# A nanobody against an arrestin domain-containing protein

The target is arrestin domain-containing protein 3-like isoform X1 from Narcine bancroftii, possibly a single domain of it: MGKVKKFAIVYDRPVYSSGEWVTGRIVVELTDQIEVTALKMHAKGQEYVRWTERHGSSKHRHTRVYTQKLRYFKHKYWIIGSESEEVTVLQSGRHEYPFSLVLPHVPPLPSSFKDHYGNVSYWMTAKLHRPWKLRAKVKEEFTVFNQIDINSPGLLEPLMATDEKTICCWCCASGPIILNAKIERKGYIVGKNRKH

The starting binder is a 119-residue nanobody: QVQLVESGGGLVQAGGSLRLSCAASGITFRIRKMGWYRQAPGKERELVAGIYSRSGYTYYADSVKGRFTISRDNAKNTVYLQMNSLKPEDTAVYYCAAGFSVLTDDFYWGQGTQVTVSS

Predicted starting complex, target first:
Amino acid sequence: MGKVKKFAIVYDRPVYSSGEWVTGRIVVELTDQIEVTALKMHAKGQEYVRWTERHGSSKHRHTRVYTQKLRYFKHKYWIIGSESEEVTVLQSGRHEYPFSLVLPHVPPLPSSFKDHYGNVSYWMTAKLHRPWKLRAKVKEEFTVFNQIDINSPGLLEPLMATDEKTICCWCCASGPIILNAKIERKGYIVGKNRKH
Amino acid sequence: QVQLVESGGGLVQAGGSLRLSCAASGITFRIRKMGWYRQAPGKERELVAGIYSRSGYTYYADSVKGRFTISRDNAKNTVYLQMNSLKPEDTAVYYCAAGFSVLTDDFYWGQGTQVTVSS
């Protein structure tokens, strides 16, 4: 409530791919002037996976559940503000702040996906900091689609299957298969969870 | 770790003045903002005035603008609240707060000092 009528993230397109620019704007609508310490934006891409392992003998078997996060990227961006902590006045009305962010290209980002085994998610978070007020926060997901070698001539002709790149539009469309493959590789890429 | 000690509270008649002090000790070089909150019986704690350590930016609640002044003495790591033209509705326990970031609401708190304004 209060002087901030609207605080939102609006993307220019519904879907993006690796190496593309995610563009859009942050919308701040004000019913009165406000003072602002900072307007910050974070962009994140990560996966979350869940798996189980059985432990113990056949008489005392039990199942342990494990979870893991793998961050693909995190990018921070100041739209308003600085380390001097000076306060900026925003007048009443509608303010729009354009943003652009290039997505990592190497390695290619996996497609957005959600399942009970986990998810692959991409989003931006914007935070509006006002002096001595609770900050306002908005989070908006965006969709990433992985176009695995679709432009390769061999991908559409299974008879040329000696080129392993024909593997899988239906694998991408069948998200659990992609997630399971990442779970198997995830067992070998565990460096980020050591802080627990 | 930061410790905050308030002083200067008391009983005063309406229209009178008081000056509150808050002395900070510990890792005071990390303090980025200090302020005064108050809590009347049966009400939630509310911000009265605040000051940023680096920019000197000051904030006042609407109910106290023009009557209260926050200031600081960097050499003593002390923040003051000069309260003039006091009203019975200013009666509350006044708490000093200190934060390490102007972007968060994580505060160290003092024990509080009672201010009572009689009509």

The site on the target combines strand residues E35, T37, A38, K40, W78 and H129 with two loops, an acidic one from E83 to V87 and a more hydrophobic one from P131 to L134. Numbering is sequential along each chain and follows no antibody scheme. All structures and outcomes come from computational prediction, with nothing measured in the laboratory.

Mutations are always in the binder. Each trial is built on and compared with the baseline, the best design up to that point.

## The surface facing target T37 and W132

Trial 1, Y52A+L103I, gives a large predicted loss. In the baseline, Y52 in CDR2 hydrogen-bonds to target T37 and packs against P131 and W132. L103 in CDR3 rests on target T37 and H129, with a backbone hydrogen bond to H129. The variant has no reliable pose. Losing the tyrosine ring or moving the leucine's branch point could each disturb the fit.

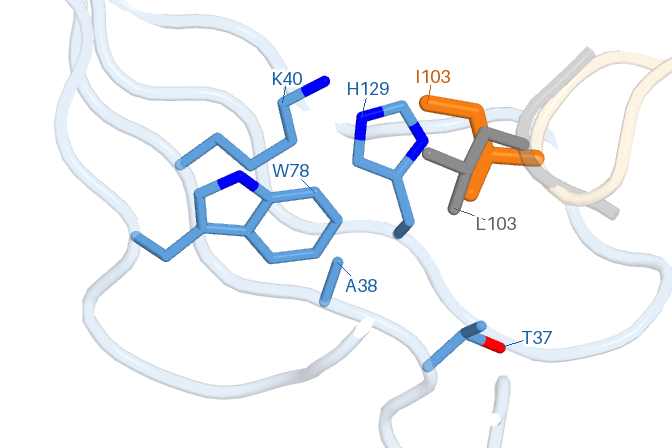
L103I, overlaid on the baseline pose near target T37, A38 and H129, with the old side chain gray, the new one orange and target residues blue. In every panel, a dashed line is a polar contact in that particular model; the text counts only contacts that most of the models share.

Trial 2, K33R, is predicted to be very harmful. K33 in CDR1 lies against target W132, and with arginine the model cannot place the binder confidently. The charge is unchanged, so the bulkier guanidinium group may be what fits poorly.

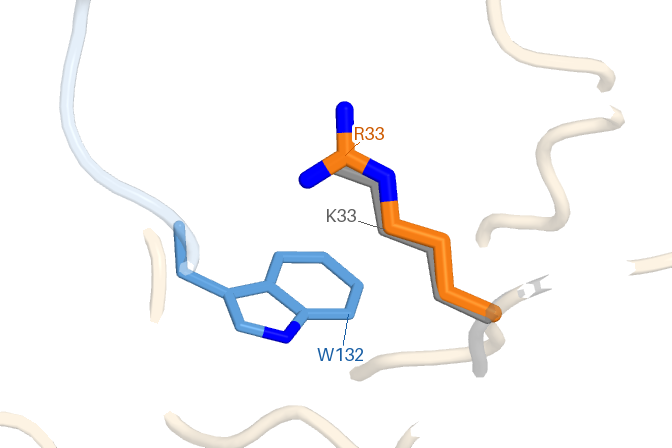
K33R beside target W132.

Trial 3, Y52L, scores far below the baseline and leaves the pose uncertain. Leucine is hydrophobic but has neither the hydroxyl to bond with target T37 nor a flat ring to lay against P131 and W132. Hydrophobicity alone appears insufficient here.

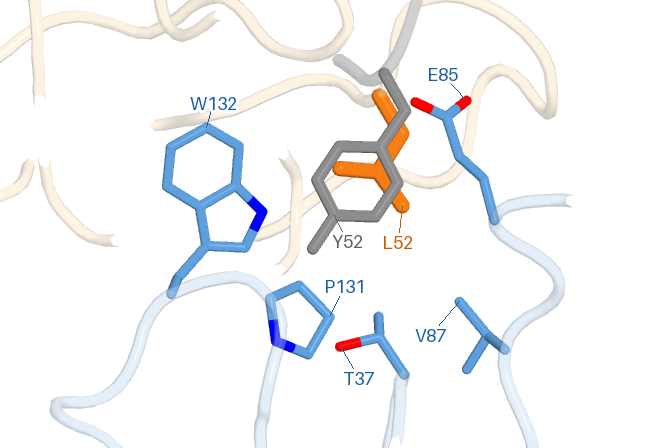
Y52L with target T37, P131 and W132.

## CDR2 and the neighbouring loops

In trial 4, I51L+Y57N brings a large predicted loss, with no dependable pose. In CDR2, I51 only grazes target W132, whereas Y57 hydrogen-bonds to E35 and packs against E35, V87 and P131. Asparagine is probably too short to cover that surface, though the trial does not separate the mutations.

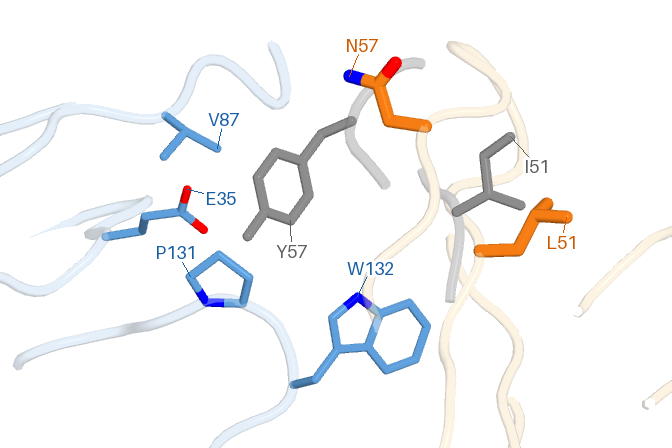
I51L+Y57N near target E35, V87, P131 and W132.

Trial 5, V102R, is predicted to be strongly harmful. V102 in CDR3 sits against target T37 and E85. Arginine could in principle pair with the glutamate, yet no convincing complex emerges, which suggests that the space suits a compact side chain.

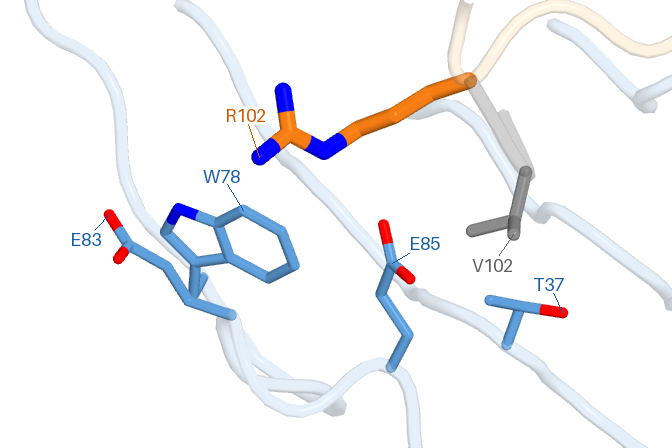
V102R, overlaid on the baseline pose near target T37, E83 and E85.

Trial 6, G35K+Y52N, falls far below the baseline and has no trustworthy pose. G35 in CDR1 is at the margin of target W132, where a lysine may lack room. Asparagine at 52 can still form hydrogen bonds but gives up the ring that meets target P131 and W132.

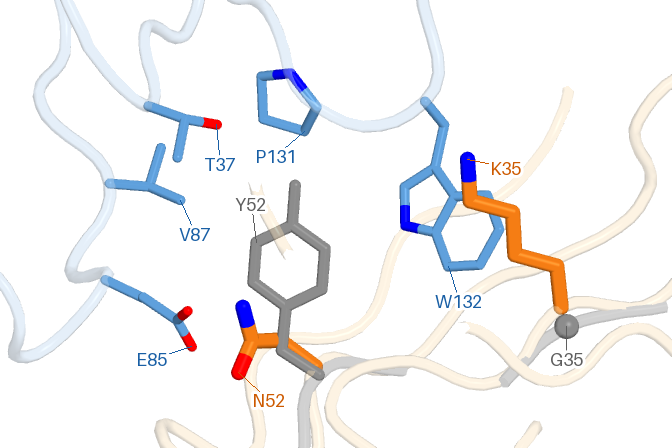
G35K+Y52N, overlaid on the baseline pose near target T37, P131 and W132.

In trial 7, Y57T alone produces a large predicted loss, and the binder's placement becomes uncertain. Threonine keeps a hydroxyl, but close to the backbone. Tyrosine's reach to target E35 and its ring against V87 and P131 are the likely missing features.

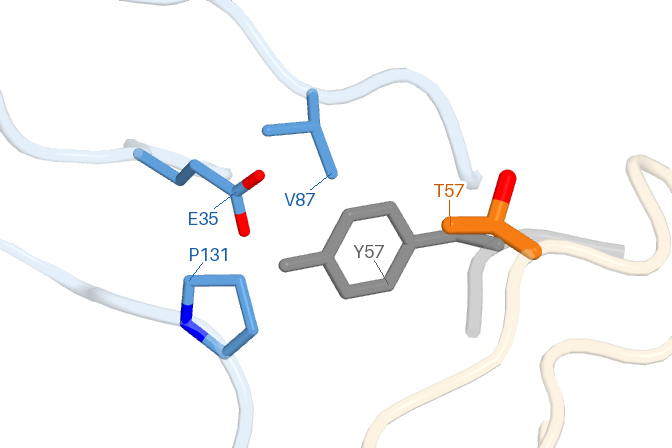
Y57T with target E35, V87 and P131.

Trial 8, G50Y+Y57E, is also predicted to be very harmful, leaving no reliable pose. G50 in CDR2 lightly contacts target W132, so a ring there may crowd the tryptophan. Glutamate at 57 would replace a hydrogen-bond donor with a negative charge beside target E35. Either could account for the loss.

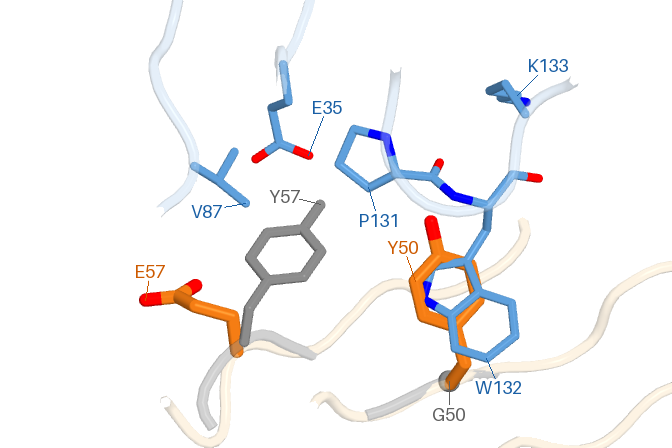
G50Y+Y57E, overlaid on the baseline pose near target E35, P131 and W132.

## The rim and the target's acidic loop

Trial 9, I51L+T104S, gives a clear predicted gain and becomes the baseline. L51 skims target W132 as isoleucine did, and position 104 in CDR3 has no persistent target contact before or after. The new contacts lie elsewhere: binder R54 hydrogen-bonds to the backbone of target E83, binder S55 packs against E86, and binder L103 reaches A38. Both mutations remove a β-branched side chain, which may let the loops settle differently, but neither can be credited alone.

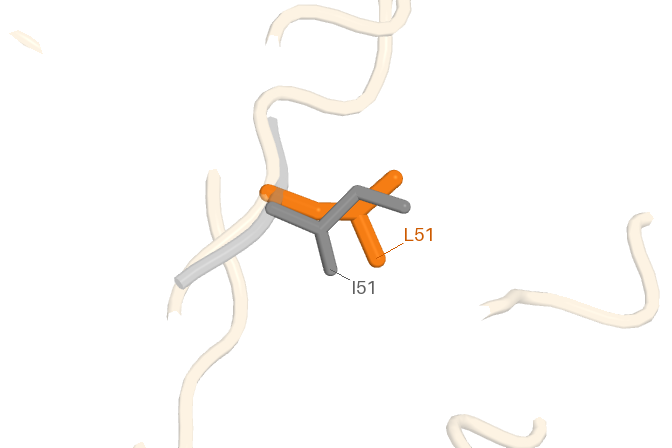
I51L, with no target residue close enough to be drawn.

Trial 10, R32E, scores far below this baseline, without a credible pose. R32 in CDR1 has only marginal contact with target E85. Reversing its charge beside the acidic loop plausibly turns attraction into repulsion.

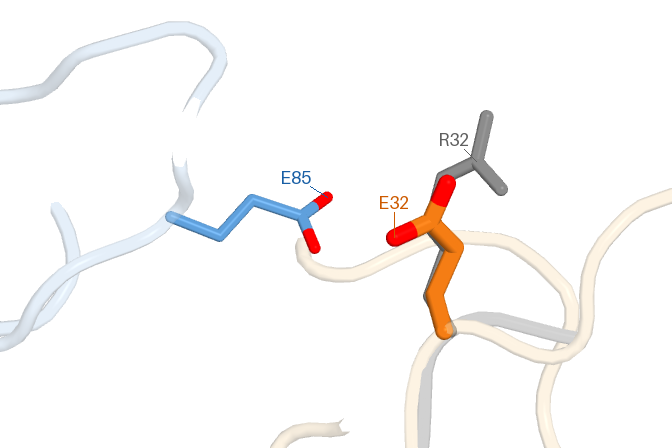
R32E, overlaid on the baseline pose beside target E85.

Trial 11, S55R+L103Y, results in a large predicted loss and an unresolved binding mode. S55 in CDR2 rests on target E86, while L103 now nestles among T37, A38, W78 and H129. Both replacements are bigger and might crowd their surroundings, even though arginine's charge complements E86.

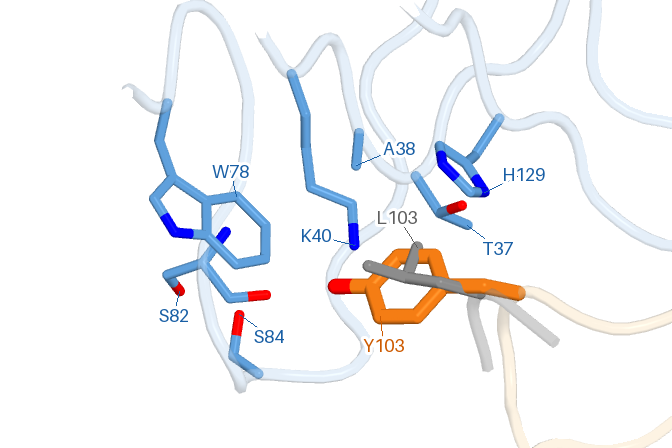
L103Y with target T37, A38, W78 and H129.

## Along the CDR2 loop

Trial 12, Y52K, is predicted to be very harmful, and the model finds no secure pose. In this baseline Y52 bonds to target T37 and packs against V87, P131 and W132. A flexible, charged lysine is probably a poor match for that largely nonpolar patch.

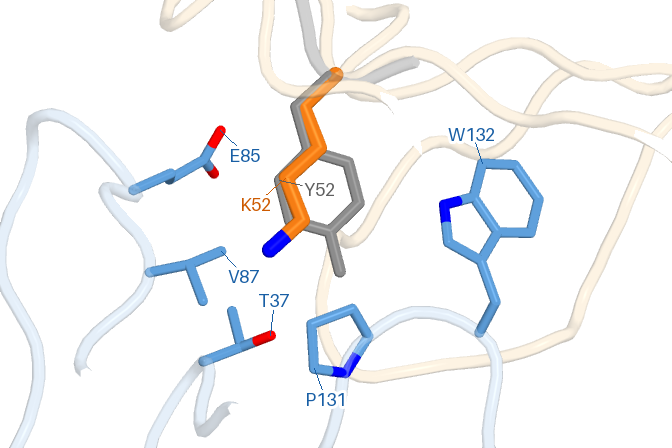
Y52K, overlaid on the baseline pose near target T37, V87, P131 and W132.

In trial 13, L51M+Y52W scores far below the baseline, again with an uncertain pose. L51 is peripheral to target W132. Tryptophan keeps position 52 aromatic but is wider and lacks the hydroxyl for target T37. Aromaticity may not be enough, although methionine could share responsibility.

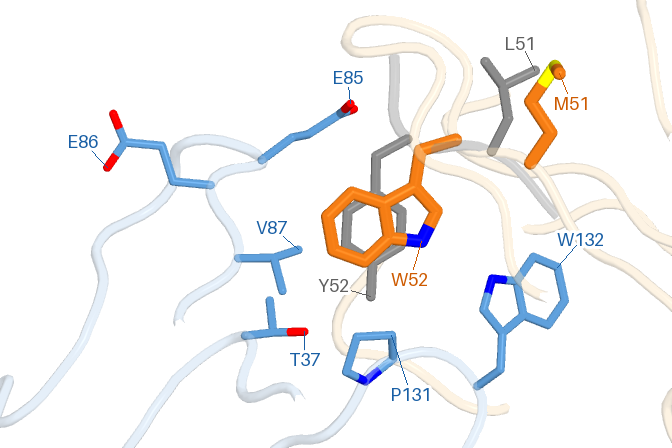
L51M+Y52W near target T37, V87, P131 and W132.

Trial 14, R32Y+Y57P, carries a large predicted loss and yields no reliable complex. It removes both the positive charge near target E85 and the tyrosine spanning E35, V87 and P131. Proline may also distort the CDR2 backbone.

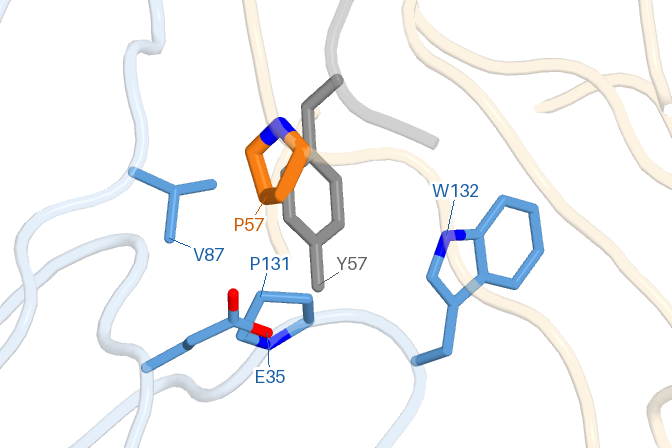
Y57P, overlaid on the baseline pose near target E35, V87 and P131.

Trial 15, Y52N, is predicted to be strongly harmful, with no dependable pose. Asparagine therefore does damage without the G35K that accompanied it in trial 6. A short polar group apparently cannot replace a ring that covers target V87, P131 and W132 while bonding to T37.

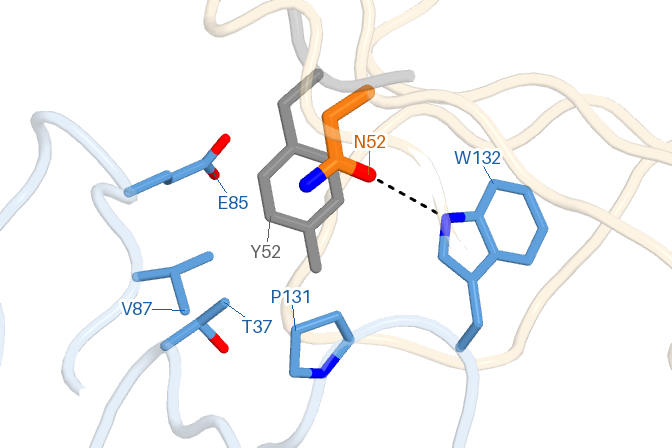
Y52N with target T37, V87, P131 and W132.

Trial 16, S53L, scores clearly above the baseline and is carried forward. Neither serine nor leucine at this CDR2 position holds a lasting target contact, but the adjacent Y52 now packs against target T37 as well as hydrogen-bonding to it. Leucine may help position the loop, an indirect effect that the contacts do not establish.

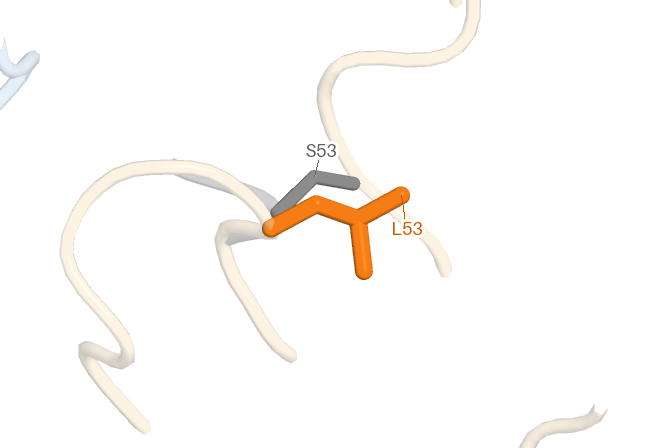
S53L, with no target residue near enough to be drawn.

Trial 17, Y52L+S55K, gives a large predicted loss. L52 still packs against target P131 and W132 but loses T37 and V87. K55 keeps the packing against target E86 and adds a salt bridge to it, while giving up the serine's hydrogen bond to the E85 backbone. Elsewhere, binder Y57 switches from target E35 to E86, binder R54 loses its bond to E83, and binder K33 gains one to the P131 backbone. The new polar contacts apparently do not compensate for those lost, consistent with the harm from Y52L alone in trial 3.

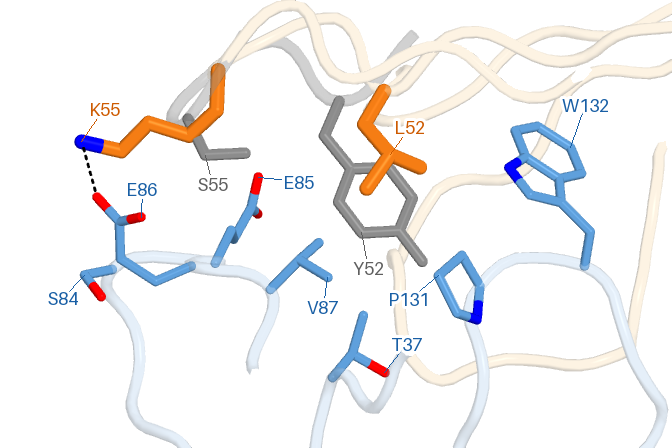
Y52L+S55K with target T37, E85, E86, V87, P131 and W132.

## The resulting interface

The best design is that of trial 16, carrying I51L+S53L+T104S: QVQLVESGGGLVQAGGSLRLSCAASGITFRIRKMGWYRQAPGKERELVAGLYLRSGYTYYADSVKGRFTISRDNAKNTVYLQMNSLKPEDTAVYYCAAGFSVLSDDFYWGQGTQVTVSS

It scores far above the starting nanobody, and its predicted interface is of moderate confidence.

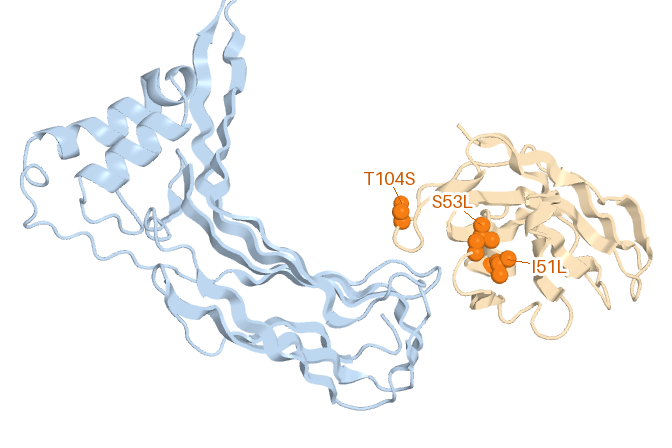
The final complex, with the target pale blue, the binder pale orange and the side chains that differ from the start shown as orange spheres.

The predictions favor a binder that surrounds target W132, here with K33, Y37, L47, Y52, Y59 and F107. They favor tyrosine at both 52 and 57, where rings cover target V87 and P131 and hydrogen bonds reach T37 and E35, respectively. Every variant replacing either tyrosine scores far lower. In CDR3, compact V102 fits against target T37 and E85, and L103 against T37, A38, K40, W78 and H129, although 103 is only ever changed alongside another position.

Along the target's acidic loop, the modelled interface uses binder R32 in a salt bridge with E85, and binder R54 and S55 in hydrogen bonds to the backbone. The predictions argue against a negative charge at 32, against arginine at 33 or 102 and, less directly, against bulk at G35, G50 or S55. The predicted gains come from keeping the main contact residues and adjusting neighbours that have little or no contact with the target.